The target is TusB, a subunit of a sulfurtransferase complex from Oceanospirillaceae. The site is a surface where a helix lies beside strands and loops, and the binder is a 123-residue nanobody.

Target sequence: MIVHTLFSDSPDTLSQVVAALLPGDVVLLAGDGCYQNARAKQVTPDADLFMLIEDARVRGVNDATARLISDTEWVTLTAESQQVMSWF

Starting nanobody: QVQLQESGGGLVQAGGSLRLSCTASGRISHRYSIGWFRQAPGKEREFVATVELLIGRTDYADSVKGRFTISRDNAKNTVYLQMNSLKPEDTAVYYCAAARWEGGRDEDDYDYWGQGTQVTVSS

Predicted starting complex, target first:
């Protein structure tokens, strides 16, 4: 499976992630991508949706619909993946 | 189809250690959680520990925290339960189980079960 890491708050970038998403892939919200928490849940209902705890905290994103994960859990997720794709 | 097989049970003195293994013989995806449950004679089956394979998140029953450690071998399709500082009240049949998705403490979340392995802790 591929981990799609969204760093951007741009809806266009999220649309590109959705278009590339394959069954079993994961979406991870990082950096400014945390601001798309609610939108990402609506447009990726069948994907596992994660968000980095620290990135959400520093941005004041308190309304998490994505599953919050730690840096250690991020390392494990990366190790379980075949590939990581980063979207800016 | 997933088949689970426990091993490593036996008789041990109080204060001793055992390591249980749970090996899957079918396809286990990263989306599974593997849990350990135990049942002592005349008691209901109870949660012991779980690990979510995708992110490595673990949980433990309060009665075993600090004494038991759940881990996995990425290459061997195997989950381990390291049991240290064993007490007579740890005597039970230990079952491994697999849940698709996020498995919790509720045994009803787990779709696949092993046959169990006996652990007996003598004083």
């Amino acid at each position: 499976m591929i981990v799609h890491t969204l760093f951007s708050d741009s809806p266009d970038t999220l649309s590109q992630v959705v278009a590339a998403l394959l069954p079993g892939d994961v979406v991870l919200l990082a950096g400014d991508g945390c601001y798309q928490n609610a939108r990402a849940k609506q447009v990726t209902p069948d994907a596992d949706l994660f968000m980095l705890i620290e990135d959400a905290r520093v941005r004041g994103v308190n309304d998490a619909t994505a599953r919050l994960i730690s840096d250690t859990e991020w390392v494990t997720l990366t190790a379980e993946s075949q590939q990581v794709m980063s979207w800016f | 189809q997933v088949q689970l097989q426990e091993s490593g049970g036996g008789l041990v003195q109080a204060g001793g250690s055992l390591r249980l293994s749970c090996t899957a013989s079918g396809r286990i995806s990263h989306r599974y959680s593997i849990g350990w449950f135990r049942q002592a004679p005349g008691k209901e089956r109870e949660f012991v520990a779980t690990v979510e394979l995708l992110i490595g998140r673990t949980d433990y029953a309060d009665s075993v925290k600090g004494r038991f450690t759940i881990s996995r071998d990425n290459a061997k399709n195997t989950v381990y339960l390291q049991m240290n500082s064993l007490k007579p009240e740890d005597t039970a049949v230990y079952y491994c189980a697999a849940a698709r998705w996020e498995g919790g403490r509720d045994e009803d979340d787990y779709d696949y079960w092993g046959q169990g392995t006996q652990v007996t802790v003598s004083s």

On the target, the helix supplies E73, T76, L77 and E80, the strands V26, F50, R67, L68 and I69, and the loops M1, G24, D25 and D48. Nanobody positions are numbered sequentially, not by an antibody scheme. All structures and binding outcomes here come from computation, not measurement. Each mutant is compared with the parent, the best design up to that point.

## Mutant 1: H30->N

H30->N in CDR1 is predicted to strengthen binding. The histidine rests against target M1, whereas the asparagine hydrogen-bonds to target E80, a natural partner for its amide. Nanobody R72 loses its salt bridge to E80, but R31 gains a hydrogen bond to the target's G24 backbone, and L54 and R57 pick up contact with the helix. N30 is carried forward.

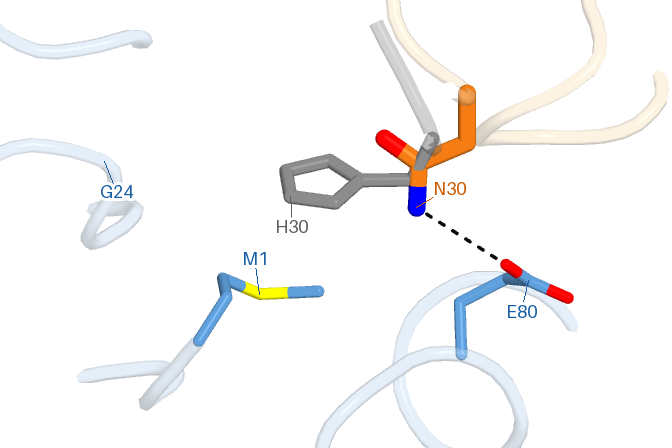
H30->N near target M1, G24 and E80, with the old side chain gray, the new one orange and target residues blue. In every panel, a dashed line is a polar contact in that particular model; only those that persist from model to model count as bonds in the text.

## Mutant 2: L53->R, I55->T

Together, these CDR2 mutations are predicted to weaken binding sharply. In the parent, L53 only grazes target E80, while I55 sits against target F50, E73 and L77. The mutant cannot be placed reliably. A smaller, polar threonine may suit that largely greasy patch poorly, but the arginine could also be responsible.

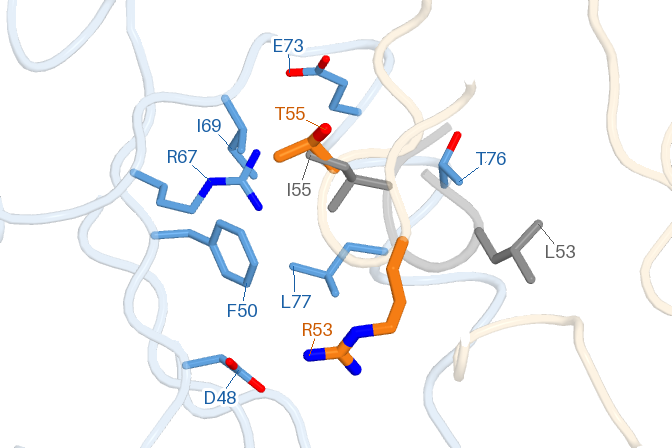
L53->R and I55->T laid onto the parent's pose, with target F50, R67, I69, E73, T76 and L77.

## Mutant 3: I55->L

I55->L is predicted to impair binding. Leucine keeps the contact with target L77 but loses F50 and E73. Nanobody L54 also leaves F50 and N30 loses its bond to E80, though R31 gains contact with target D48. The two isomers are similarly hydrophobic, so isoleucine's branching near the backbone probably fits better.

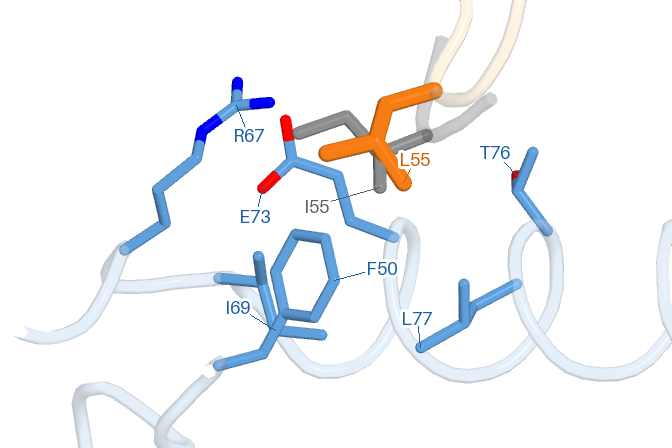
I55->L beside target F50, I69, E73 and L77.

## Mutant 4: E52->Y, L54->P, I55->P

Predicted binding is greatly diminished by this CDR2 trio, and no trustworthy pose emerges. The mutations remove E52's salt bridge to target R67 and both aliphatic side chains covering target F50 and L77. Consecutive prolines may also distort the loop, so the blame cannot be assigned.

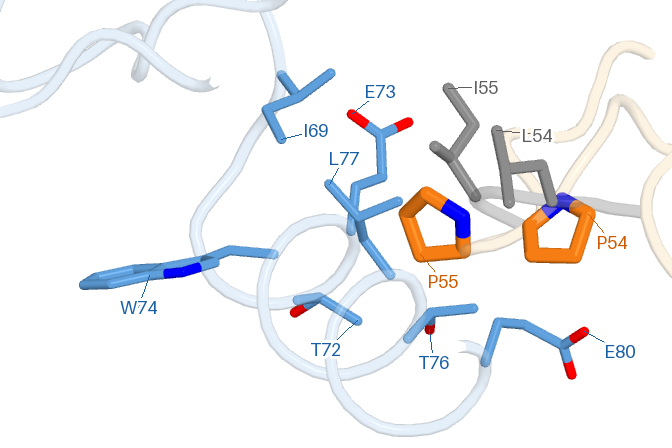
L54->P and I55->P laid onto the parent's pose, with target I69, E73, T76, L77 and E80.

## Mutant 5: E52->G

On its own, E52->G is predicted to weaken binding severely. Glycine has no side chain to replace the salt bridge to target R67, and it may loosen CDR2. At target E80, nanobody R72 regains its salt bridge while N30 loses its hydrogen bond. The charge pair with R67 looks important.

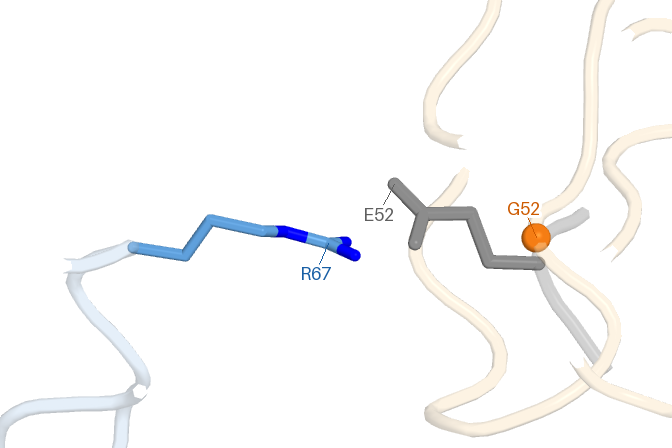
E52->G next to target R67.

## Mutant 6: R31->H, G56->S

This pair is predicted to impair binding heavily. In CDR1, histidine keeps the hydrogen bond to the target's G24 backbone, but trades arginine's salt bridge with D48 for a hydrogen bond. In CDR2, serine skims target T76 just as glycine does, while L54 and R57 lose some packing against the helix. Either the lost charge or the loss of glycine's backbone freedom could be the cause.

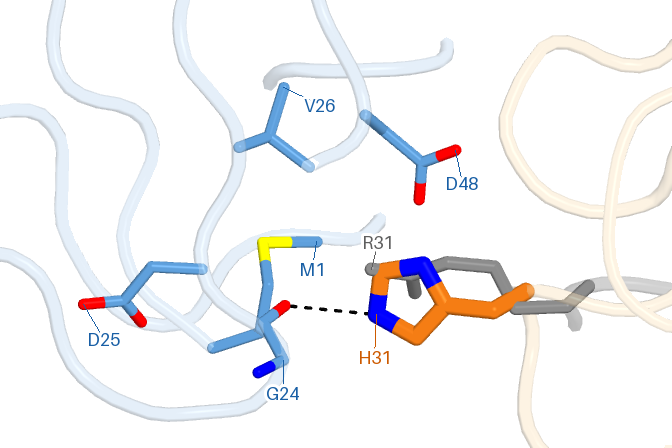
R31->H among target M1, G24, D25, V26 and D48.

## Mutant 7: S33->T, A99->V

S33->T in CDR1 and A99->V in CDR3 are together predicted to boost binding. Neither position touches the target consistently before or after, so contacts do not explain the gain. The beta-branched side chains might steady the loops from behind. Both join the parent.

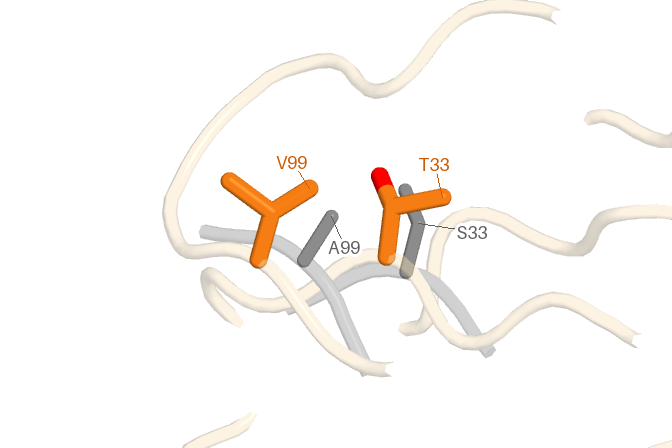
S33->T and A99->V, with no target residue close enough to draw.

## Mutant 8: R100->D

The charge reversal R100->D in CDR3 is predicted to diminish binding. Neither side chain holds on to the target, so the effect seems indirect. Neighboring W101 settles against target D48, F50 and R67, while R31 loses its bond to the G24 backbone and L54 loses contact with E80.

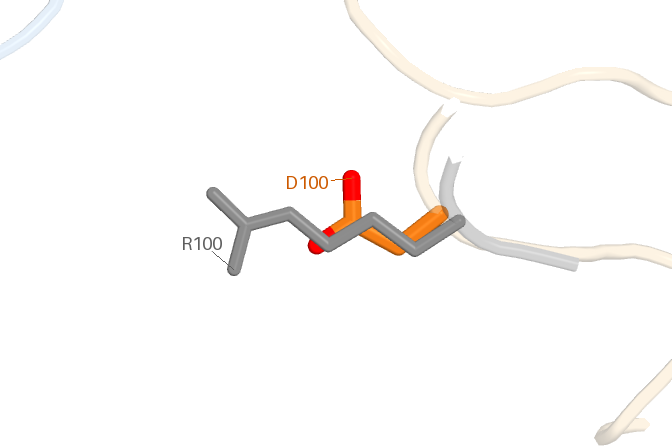
R100->D, with no target residue within drawing range.

## Mutant 9: S29->N, R31->K

These CDR1 mutations leave predicted binding about the same. Position 29 stays clear of the target. Lysine preserves both the hydrogen bond to target G24 and the salt bridge to D48, suggesting that either long, positive side chain can serve. Neither mutation is kept from this mutant.

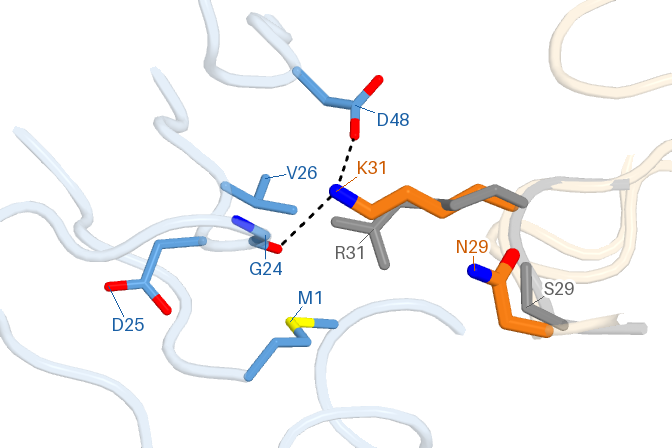
R31->K and S29->N, with target M1, G24, D25, V26 and D48.

## Mutant 10: I55->L

In the parent that now carries T33 and V99, I55->L is again predicted to weaken binding. Leucine retains target L77 but gives up F50 and E73, and N30 loses its bond to E80. A new contact between L54 and target M1 evidently does not compensate. The repeat supports a preference for isoleucine's shape.

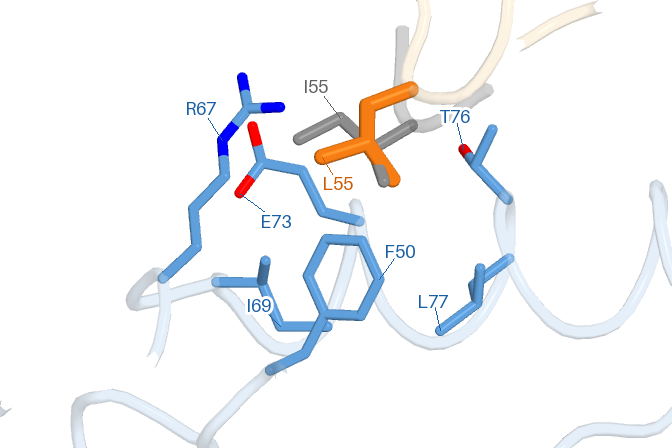
I55->L with target F50, R67, I69, E73, T76 and L77.

## Mutant 11: N30->T, R57->K

The two mutations are predicted to diminish binding substantially. Threonine only brushes target E80, where asparagine makes a hydrogen bond. In CDR2, R57 forms a salt bridge with target E73 and hydrogen-bonds to the L68 backbone. Lysine still lies against E73 but makes neither bond, and it remains near the like charge of target R67. Both losses may contribute.

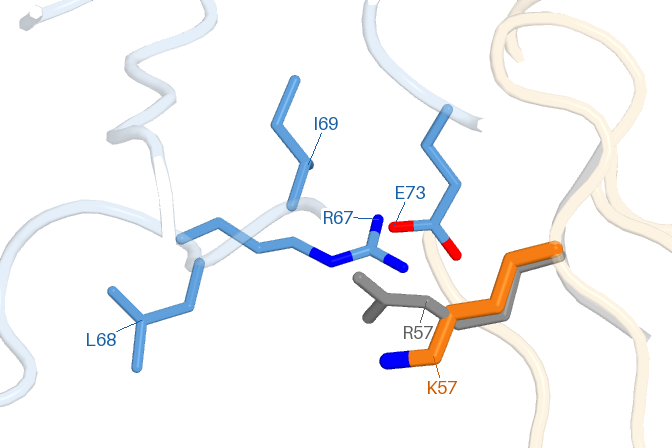
R57->K beside target R67, L68, I69 and E73.

## Mutant 12: R57->E

R57->E is predicted to impair binding severely, leaving no dependable pose. An acid might seem a good match for nearby target R67. However, it would face the negative E73 and could not donate a hydrogen bond to the L68 backbone, which probably matters more.

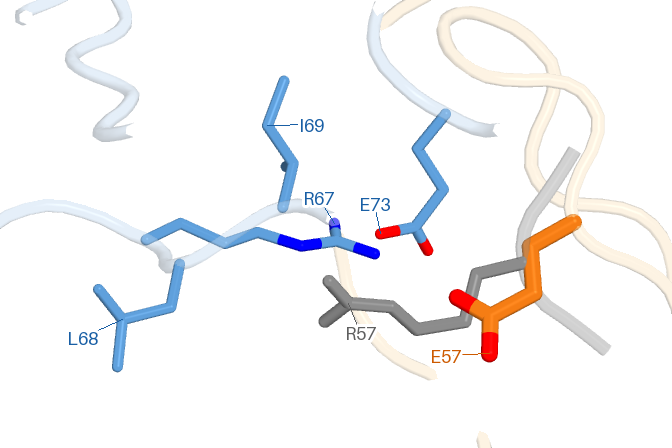
R57->E with target R67, L68, I69 and E73.

## Mutant 13: R57->Y

Tyrosine at position 57 is also predicted to weaken binding greatly, and the pose is again uncertain. It removes the repulsion from target R67, but cannot form a salt bridge with E73. Taken together, the substitutions here suggest a need for arginine's guanidinium, which can engage E73 and the L68 backbone at once.

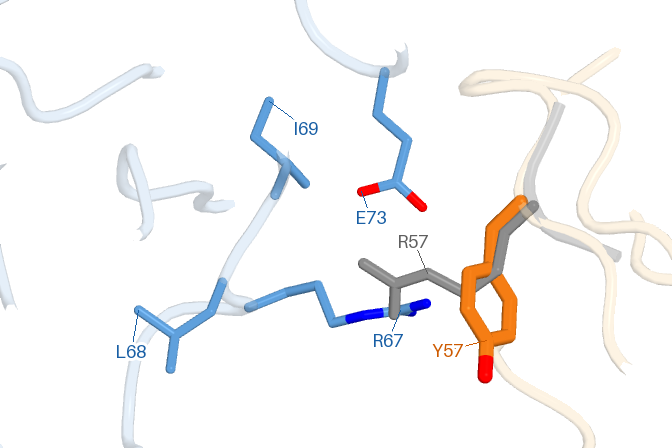
R57->Y near target R67, L68, I69 and E73.

## Mutant 14: L54->W, I55->L, W101->R

This combination is predicted to impair binding markedly. W54 keeps target F50 and L77, reaches M1 and V26, and hydrogen-bonds to E80, but L55 holds only E73. R101 loses tryptophan's faint contact with target D48, which R100 now pairs with, and nanobody N74 loses a hydrogen bond to E80. The bulky W54 may crowd its neighbor, though I55->L is already unfavorable alone.

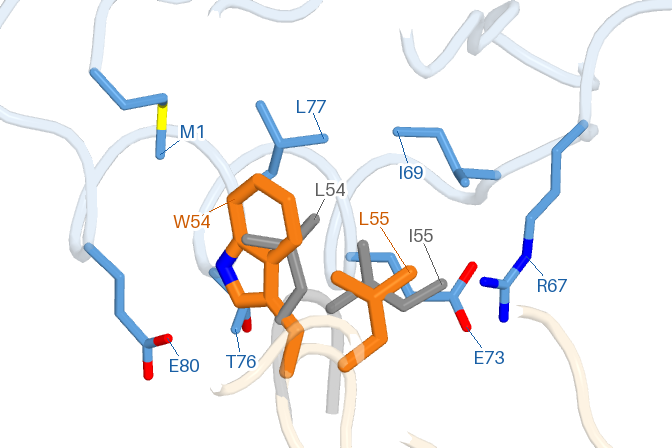
L54->W and I55->L with target M1, I69, E73, L77 and E80.

## Mutant 15: S29->N

Alone, S29->N is predicted to leave binding essentially unchanged. Neither residue engages the target, and at target E80, contact merely passes from nanobody L54 to N74. This implies that R31->K was also roughly neutral in mutant 9. The parent keeps S29.

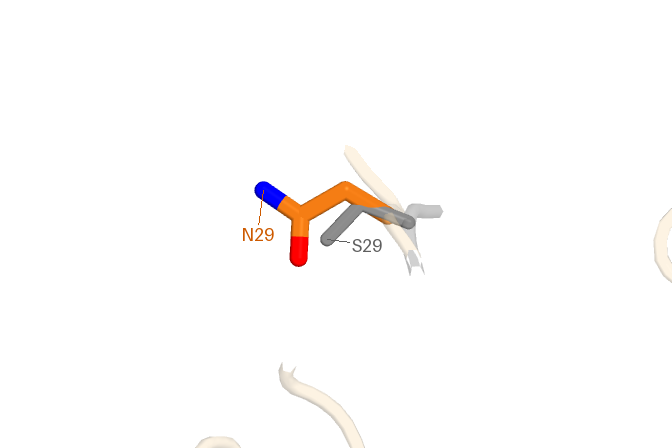
S29->N, with no target residue near enough to show.

## Mutant 16: R31->K, L53->F, R100->D

These three mutations are predicted to improve binding, and all are kept. K31 maintains the bonds to target G24 and D48 and nestles against G24. F53 lightly touches target T76 as well as E80, while D100 stays off the target. N30 now lies against E80 and bonds to its backbone, I55 gains target I69, and L54 loses E80. Since R31->K looked neutral and R100->D unfavorable earlier, F53 is a plausible contributor, but it is never tested alone.

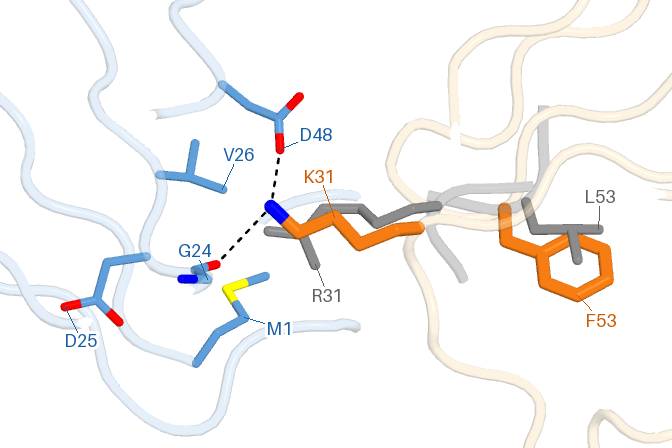
R31->K and L53->F, with target M1, G24, D25, V26 and D48.

## What the predictions favor

The best design overall is mutant 16, carrying H30->N, R31->K, S33->T, L53->F, A99->V and R100->D. It is predicted to bind far more strongly than the starting nanobody, with a confidently modelled interface.

Final sequence: QVQLQESGGGLVQAGGSLRLSCTASGRISNKYTIGWFRQAPGKEREFVATVEFLIGRTDYADSVKGRFTISRDNAKNTVYLQMNSLKPEDTAVYYCAAVDWEGGRDEDDYDYWGQGTQVTVSS

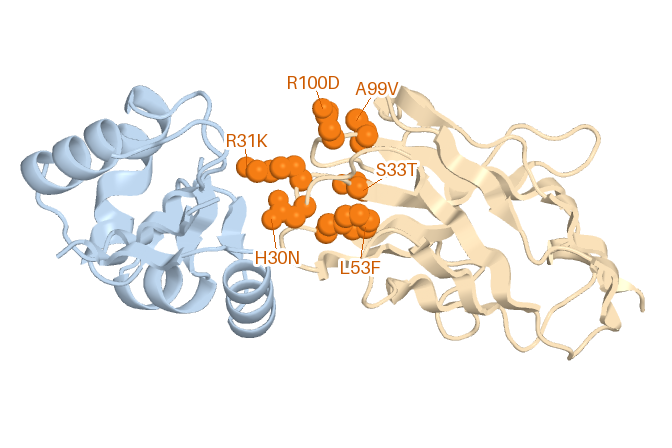
The final complex, with the target pale blue, the nanobody pale orange and side chains that differ from the start as orange spheres.

The predictions favor a hydrophobic CDR2 tip flanked by matched charges. Nanobody L54 and I55 cover target F50, L77 and I69, with isoleucine preferred over leucine at 55. An acid at 52 pairs with target R67, helped by E102, and arginine at 57 engages target E73 and the L68 backbone.

At the rim, the favored residues are asparagine at 30 for target E80, which framework R72 and K76 also pair with, and lysine or arginine at 31 for target D48 and G24. T33 with V99 appears to help indirectly. Avoid removing the acid at 52 or replacing R57, and be wary of proline, polar or bulky residues at 54 and 55, although those were tried only alongside other mutations.